Biochemist: The target is a TonB family protein from Acidiphilium sp. PM, possibly just one domain of it. Its sequence is: MHVTQTMRMLGVNGTAFIEFTLAPNGKLLSAQVYRSSGNPLIDRAALDAVRHHRFPPFPGTEDKTFAVPIEIRVGE

The starting binder is a nanobody, numbered sequentially along its chain: EVQLVESGGGLVQAGESLRLSCAASGSIDGFIALGWYRQPPGKQREGVAAIVLRVFTWYAESVKGRFAISKANAKNTVYLQMNSLRPEDTAVYYCKVERPTGDYWGQGTQVTVSS

This is the structural model for those sequences.
């Protein structure tokens, strides 16, 4: 998770909702901001968190889509 | 398949605390999201707190600063510490585990906060 020094000094916190799609082998097929935190730095950090997460494979043949809230807390 | 059992609910006065537990019958690793929902009387079920992608915590605005979610992996148990309870926190509280294979819900535990 990339957090700038300015974000740390200001104590920027926010929640972005990220929608993402996984293939059964655990591959991330897509990820996008579904609901913005209102701060593009927070949104980018949340999106990067999903993109760098390693997902386990799951049974079946169909891709699956999830939407999750990711709260970015600076200064902790 | 994972079975979830909530406990720790009850009747308390405003300002008091309760700690809810959700015991899972198997490992809760590998979840997309793991957390607590509540259904107030006559209202739709709403999210309260969650652990997302094993590392992120999220709270509904109405409970921030008062509630804390945590997890004990060795016990396959998730907790919700509820402090400074208010009458509007009255609800049936449900544990939920979201995995790619499906969502798993507990049966719920009643929390009633009197003024």
């Amino acid at each position: 998770m990339h957090v700038t020094q300015t974000m740390r000094m200001l104590g920027v916190n926010g929640t972005a909702f990220i929608e993402f799609t996984l293939a059964p082998n655990g591959k991330l097929l897509s990820a996008q901001v579904y609901r913005s935190s209102g701060n593009p730095l927070i949104d980018r950090a949340a999106l990067d968190a999903v993109r760098h997460h390693r997902f386990p494979p799951f049974p079946g043949t169909e891709d699956k889509t999830f939407a999750v809230p990711i709260e970015i807390r600076v200064g902790e | 398949e994972v079975q979830l059992v909530e406990s720790g609910g009850g009747l308390v006065q405003a300002g008091e605390s309760l700690r809810l537990s959700c015991a899972a019958s198997g490992s809760i690793d590998g979840f997309i999201a793991l957390g607590w929902y509540r259904q107030p009387p006559g209202k739709q079920r709403e999210g309260v707190a969650a652990i997302v992608l094993r590392v992120f915590t999220w709270y509904a605005e109405s409970v921030k600063g008062r509630f804390a979610i945590s997890k004990a992996n060795a016990k396959n148990t998730v907790y919700l510490q509820m402090n400074s309870l208010r009458p509007e926190d009255t609800a049936v509280y449900y544990c939920k585990v979201e995995r790619p294979t499906g969502d798993y819900w507990g049966q719920g535990t009643q929390v009633t906060v009197s003024s």

Where does it sit?

Structural biologist: On a largely hydrophobic surface formed by the target's strand from Lys64 to Arg73, nearby strand and helix residues, and the loop from His53 to Pro59. All structures and binding effects here are computed, so experiments might tell a different story.

Biochemist: Take L53D/T57I, in CDR2. Binder Leu53 rests against target Val50, His53 and Phe55, while Thr57 grazes target Glu71. What happens?

Structural biologist: The variant ranks far lower, with no reliable pose. Burying a charge in that greasy patch is probably costly, though either edit could contribute.

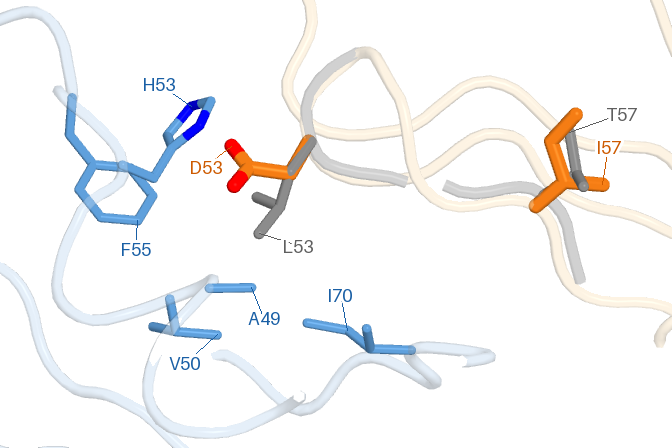
L53D/T57I overlaid on the earlier pose, with old side chains gray, new ones orange, and target residues including Val50, His53 and Phe55 blue. The close-ups each come from a single predicted structure, whose polar contacts are dashed; the text goes by what most predictions agree on, which may be fewer bonds.

Biochemist: And W58F? Binder Trp58 lies against target Thr15 and Pro69.

Structural biologist: It is predicted to weaken binding greatly, and the binder's placement becomes uncertain. A smaller aromatic ring apparently cannot replace the broad indole.

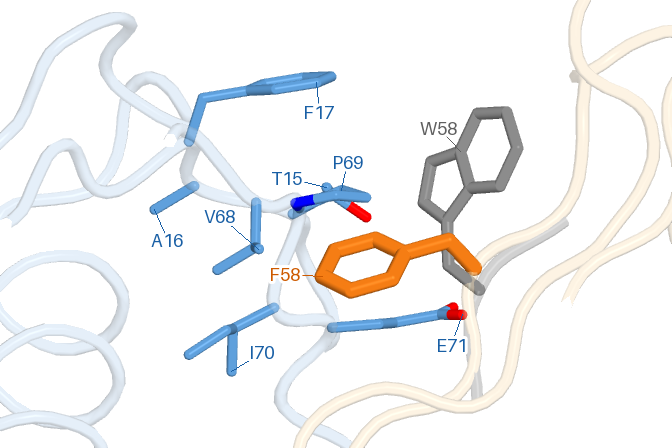
W58F overlaid on the earlier pose, near target Thr15 and Pro69.

Biochemist: What about I32W/E98I? Ile32 in CDR1 meets target Phe20, Phe55 and Phe66, and Glu98 in CDR3 also touches that Phe66.

Structural biologist: That ranks far lower and cannot be placed with confidence. Tryptophan may crowd the aromatic cluster, but its effect isn't isolated.

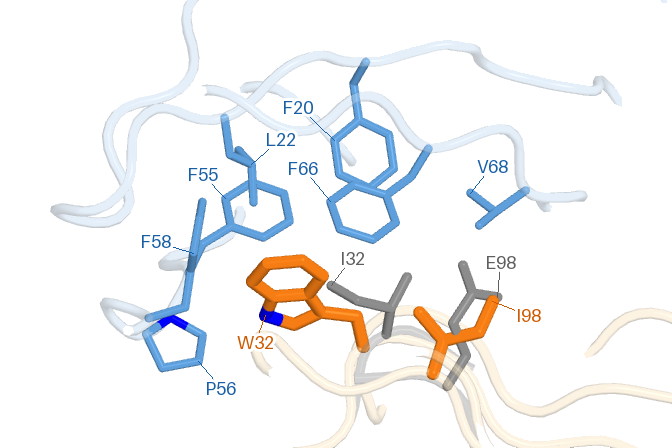
I32W/E98I beside target Phe20, Phe55 and Phe66.

Biochemist: In CDR3, R99T/T101Y replaces an arginine that brushes target Phe66 and a threonine lying on target Pro59.

Structural biologist: This ranks higher and becomes the baseline. Binder Tyr101 covers target Phe58 as well as Pro59, while binder Thr99 stays peripheral. The added ring packing is a plausible reason, although the edits come together.

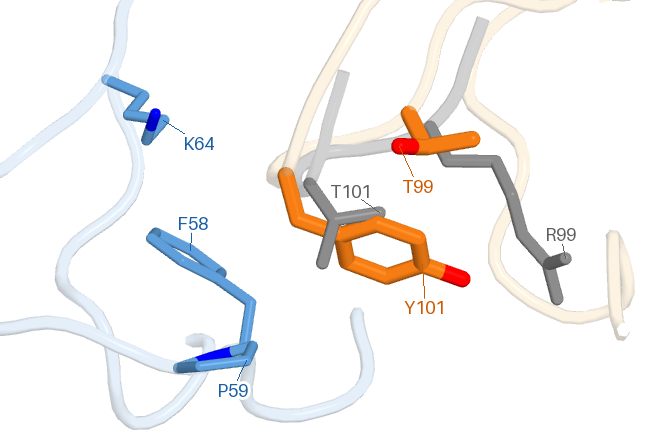
R99T/T101Y with target Phe58, Pro59 and Lys64.

Biochemist: How does F56H/P100Q fare? Binder Phe56 contacts target Met1, Ala49 and Ile70. Binder Pro100 sits on target Phe58 and Phe66, with a backbone hydrogen bond to target Lys64.

Structural biologist: It is predicted to weaken binding. Binder Gln100 adds target Leu22 and Pro56, hydrogen bonding to the latter's backbone, and binder Arg54 settles against target His53. But binder His56 loses target Ala49. More polar side chains on a hydrophobic surface may cost more than the new contacts return.

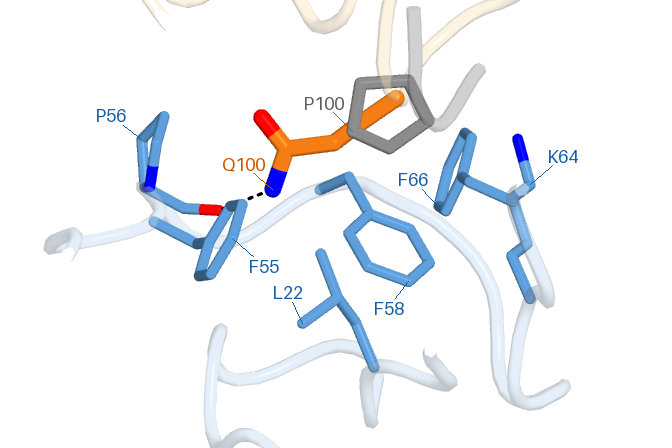
P100Q among target Leu22, Pro56, Phe58 and Phe66.

Biochemist: What of L53I alone, at the leucine facing target Val50, His53 and Phe55?

Structural biologist: It ranks far lower, without a dependable pose. Isoleucine is similarly hydrophobic but branches nearer the backbone, which suggests that shape matters here.

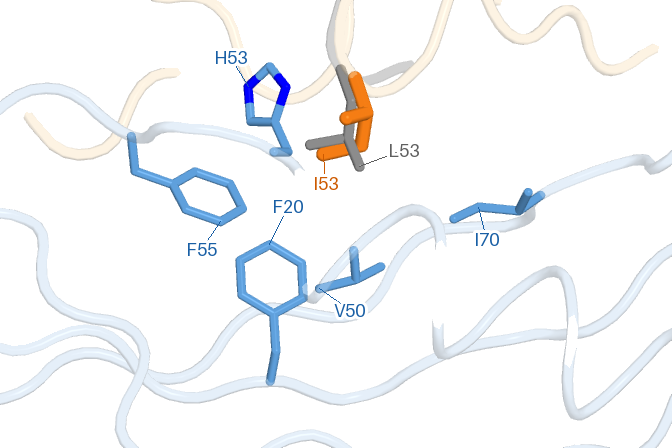
L53I facing target Val50, His53 and Phe55.

Biochemist: W58M/E98Y changes the tryptophan on target Thr15 and Pro69, and the glutamate on target Phe66.

Structural biologist: The pair ranks lower, and no clear pose emerges. Flexible methionine may replace a flat ring poorly, though the tyrosine could share the blame.

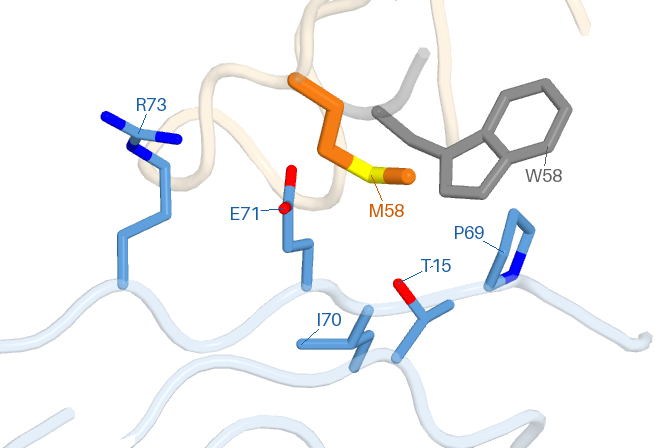
W58M near target Thr15, Pro69 and Glu71.

Biochemist: And F56W/W58Q? The old phenylalanine touches target Met1, Ala49 and Ile70, and the old tryptophan target Thr15 and Pro69.

Structural biologist: Binding is predicted to weaken sharply. With no trustworthy pose, I can only suspect crowding at binder position 56, lost ring packing at 58, or both.

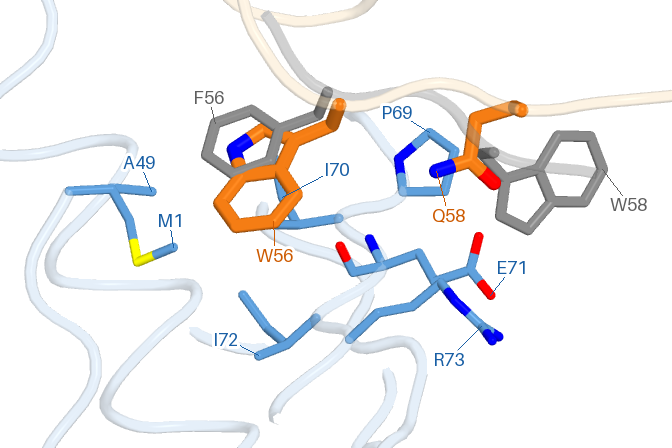
F56W/W58Q with target Met1, Ala49, Pro69 and Ile70.

Biochemist: W58K puts a positive charge in place of that ring on target Thr15 and Pro69.

Structural biologist: It ranks far lower, with the placement unresolved. Target Glu71 is nearby, but any attraction seems too little to repay losing the indole.

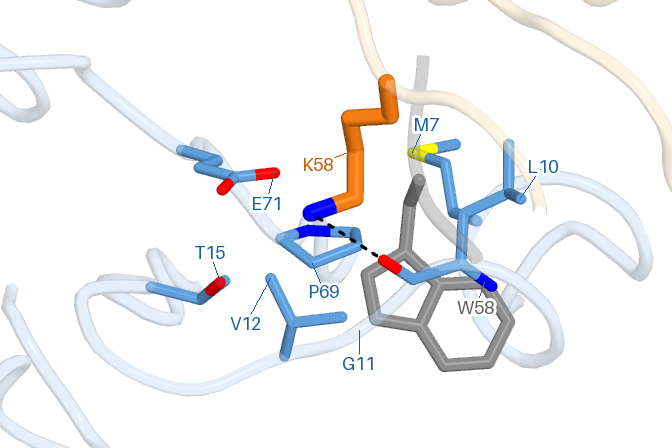
W58K near target Thr15, Pro69 and Glu71.

Biochemist: What about I32Y/T57Y? Binder Ile32 sits among target Phe20, Phe55 and Phe66, and in this baseline binder Thr57 hydrogen bonds to target Arg73.

Structural biologist: This also ranks far lower and lacks a credible pose. Tyrosine might overfill the cluster, or losing the threonine's hydrogen bond might matter.

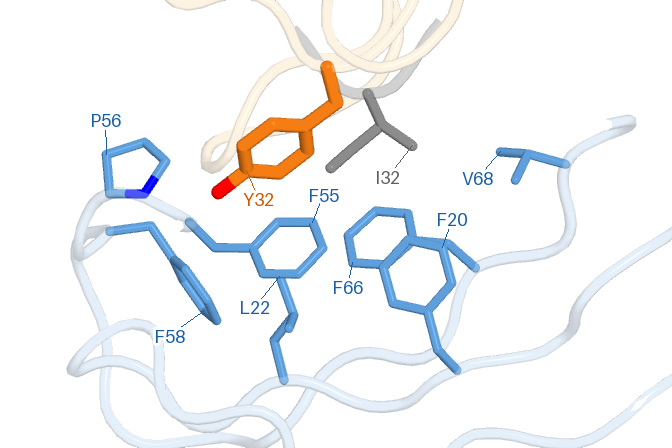
I32Y overlaid on the earlier pose, among target Phe20, Phe55 and Phe66.

Biochemist: In G30A/Y59L, binder Gly30 only skims target Pro56, and binder Tyr59 skims target Glu71 and Arg73.

Structural biologist: The pair is predicted to strengthen binding and joins the baseline. Binder Ala30 rests on target Pro56, and binder Leu59 makes a backbone hydrogen bond to target Glu71. Alanine may steady CDR1, while leucine may let the backbone approach the target strand.

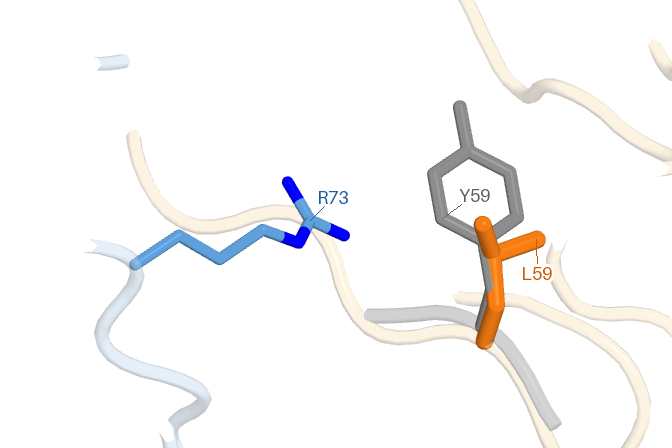
Y59L beside target Arg73.

Biochemist: And P100I? That proline lies on target Phe58 and Phe66, with its backbone bond to target Lys64.

Structural biologist: It ranks higher and is carried forward. Binder Ile100 keeps those contacts and adds target Leu22 and Pro56, although binder Glu98 leaves target Phe66. Glutamine reaches the same residues, but a nonpolar side chain probably suits them better.

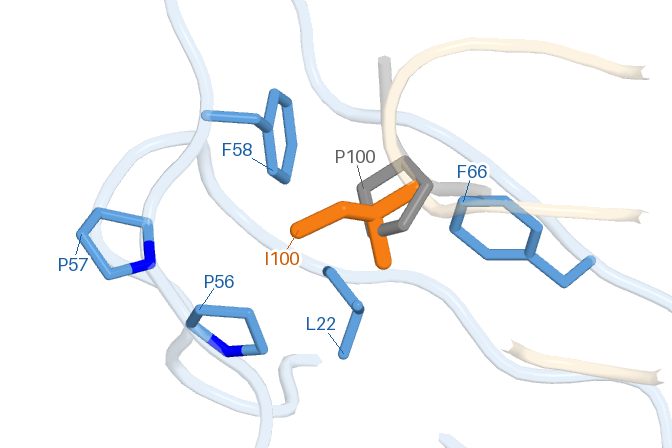
P100I among target Leu22, Pro56, Phe58 and Phe66.

Biochemist: How about A30G/R54G? In this baseline, binder Ala30 only brushes target Pro56, as binder Arg54 does target His53.

Structural biologist: It ranks lower. Binder Gly30 still grazes the proline, and Gly54 has no lasting target contact. The contacts explain little, but the glycines may loosen the loops.

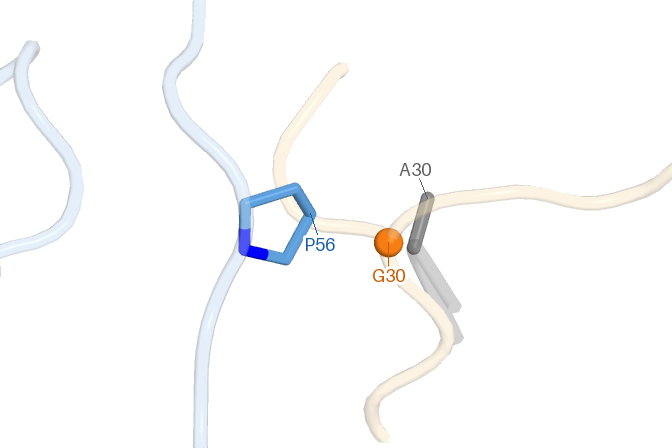
A30G beside target Pro56.

Biochemist: V55L changes a CDR2 valine with no consistent target contact.

Structural biologist: The ranking is essentially unchanged, so the baseline keeps valine. Leucine finds no steady partner either, which probably explains the indifference.

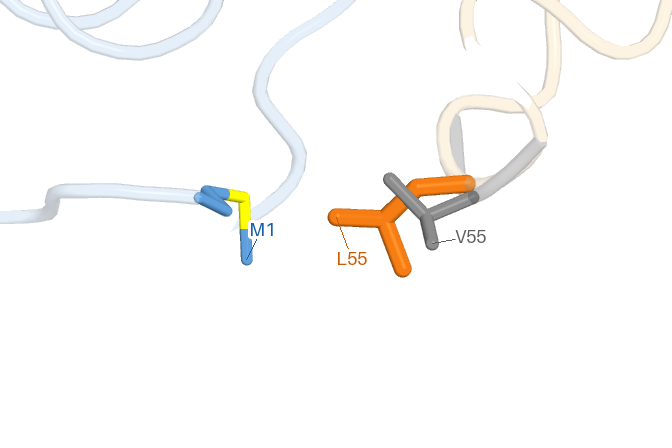
V55L with target Met1.

Biochemist: What does A30G/I100P do? The alanine grazes target Pro56, and the isoleucine contacts target Leu22, Pro56, Phe58 and Phe66.

Structural biologist: It is predicted to weaken binding. Binder Pro100 keeps the backbone bond but gives up target Leu22 and Pro56, while binder Glu98 regains target Phe66. That fits a benefit from isoleucine's reach, though the glycine may contribute too.

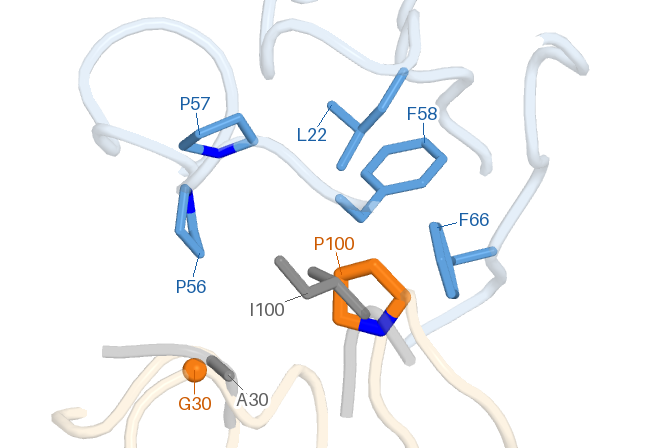
A30G/I100P with target Leu22, Pro56, Phe58 and Phe66.

Biochemist: And A30G/L53I, changing that alanine by target Pro56 and the leucine on target Val50, His53 and Phe55?

Structural biologist: It ranks far lower, with no convincing pose. This echoes L53I alone, so the altered branching is the likelier main cause.

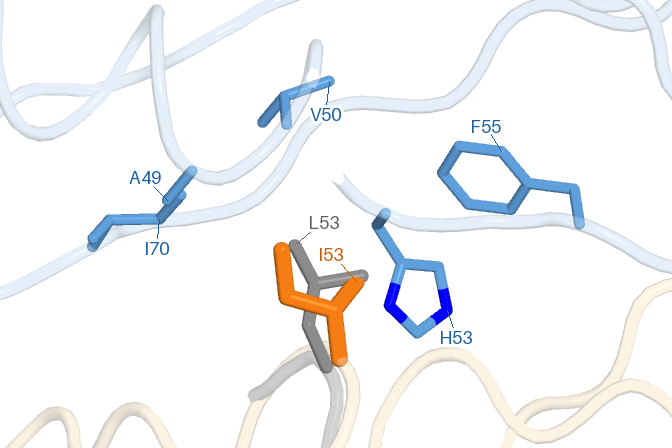
L53I near target Val50, His53 and Phe55.

Biochemist: In V55L/W58K, the valine has no regular partner, and the tryptophan now rests on target Pro69.

Structural biologist: The variant ranks lower. Binder Leu55 stays unengaged, while Lys58 touches target Thr15 and forms a salt bridge with target Glu71, but leaves the proline. Binder Asp29 gains target Pro56, binder Ile32 loses target Phe20, and the binder's own Lys64 nears the like charge of target Arg73. The salt bridge apparently cannot make up for the ring.

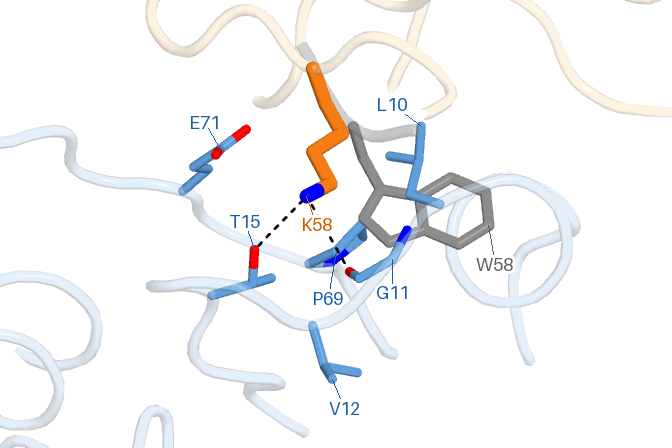
W58K with target Thr15, Pro69 and Glu71.

Biochemist: What about R54P/L59Y? Binder Arg54 lightly touches target His53, and binder Leu59 now only skims target Glu71.

Structural biologist: It is predicted to weaken binding greatly, leaving the pose uncertain. Such faint contacts don't explain that. Proline may distort CDR2, but the restored tyrosine could also matter.

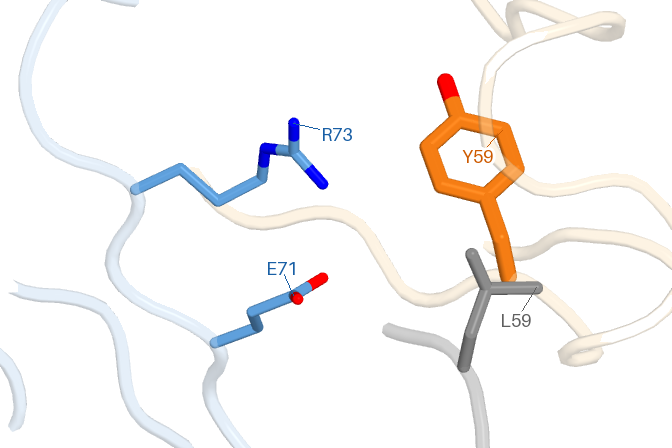
L59Y beside target Glu71 and Arg73.

Biochemist: And A30G by itself, where alanine brushes target Pro56?

Structural biologist: It ranks lower, although glycine makes the same glancing contact. This isolates a predicted benefit of alanine, perhaps from restraining the loop.

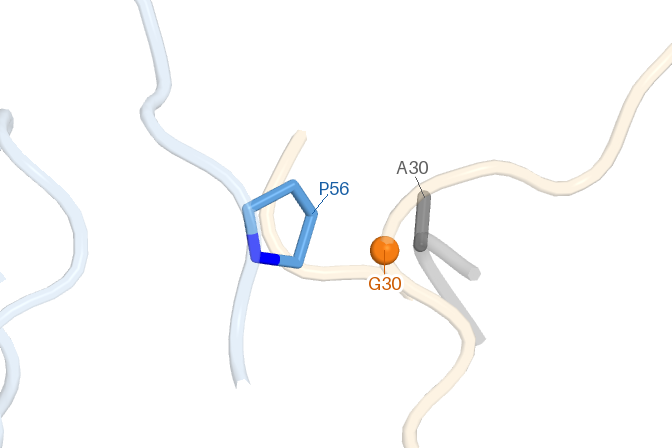
A30G next to target Pro56.

Biochemist: Which design comes out best overall?

Structural biologist: The one carrying G30A/Y59L/R99T/P100I/T101Y. It ranks far higher than the start, and its interface is predicted with moderate confidence. Its sequence is: EVQLVESGGGLVQAGESLRLSCAASGSIDAFIALGWYRQPPGKQREGVAAIVLRVFTWLAESVKGRFAISKANAKNTVYLQMNSLRPEDTAVYYCKVETIYGDYWGQGTQVTVSS

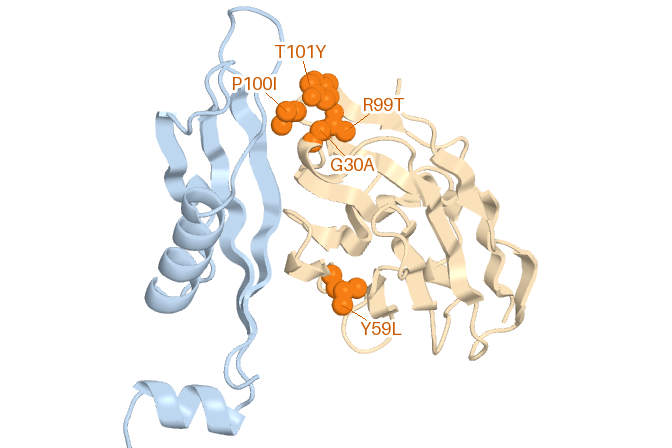
The whole final complex, with the target pale blue, the binder pale orange and side chains that differ from the start as orange spheres.

Biochemist: So what does this target want from a binder?

Structural biologist: The predictions favor closely fitted hydrophobic side chains. Binder Ile32 fits among target Phe20, Phe55 and Phe66, binder Leu53 against target Val50, His53 and Phe55, and binder Val52 on target Val68 and Pro69. Binder Phe56 lays its ring on target Ala49 and Ile70, and binder Trp58 on target Pro69. In CDR3, Ile100 reaches toward target Leu22 and Pro56, and Tyr101, favored together with Thr99, covers target Phe58 and Pro59.

At the polar edge, binder Thr57 hydrogen bonds to target Arg73, and binder Lys64 pairs with target Glu71. The predictions argue most clearly against replacing binder Trp58, changing Leu53 even to isoleucine, or returning Ala30 to glycine. Less certainly, since those edits come in pairs, they disfavor large aromatics at binder position 32, glycine or proline at 54, and histidine or tryptophan at 56.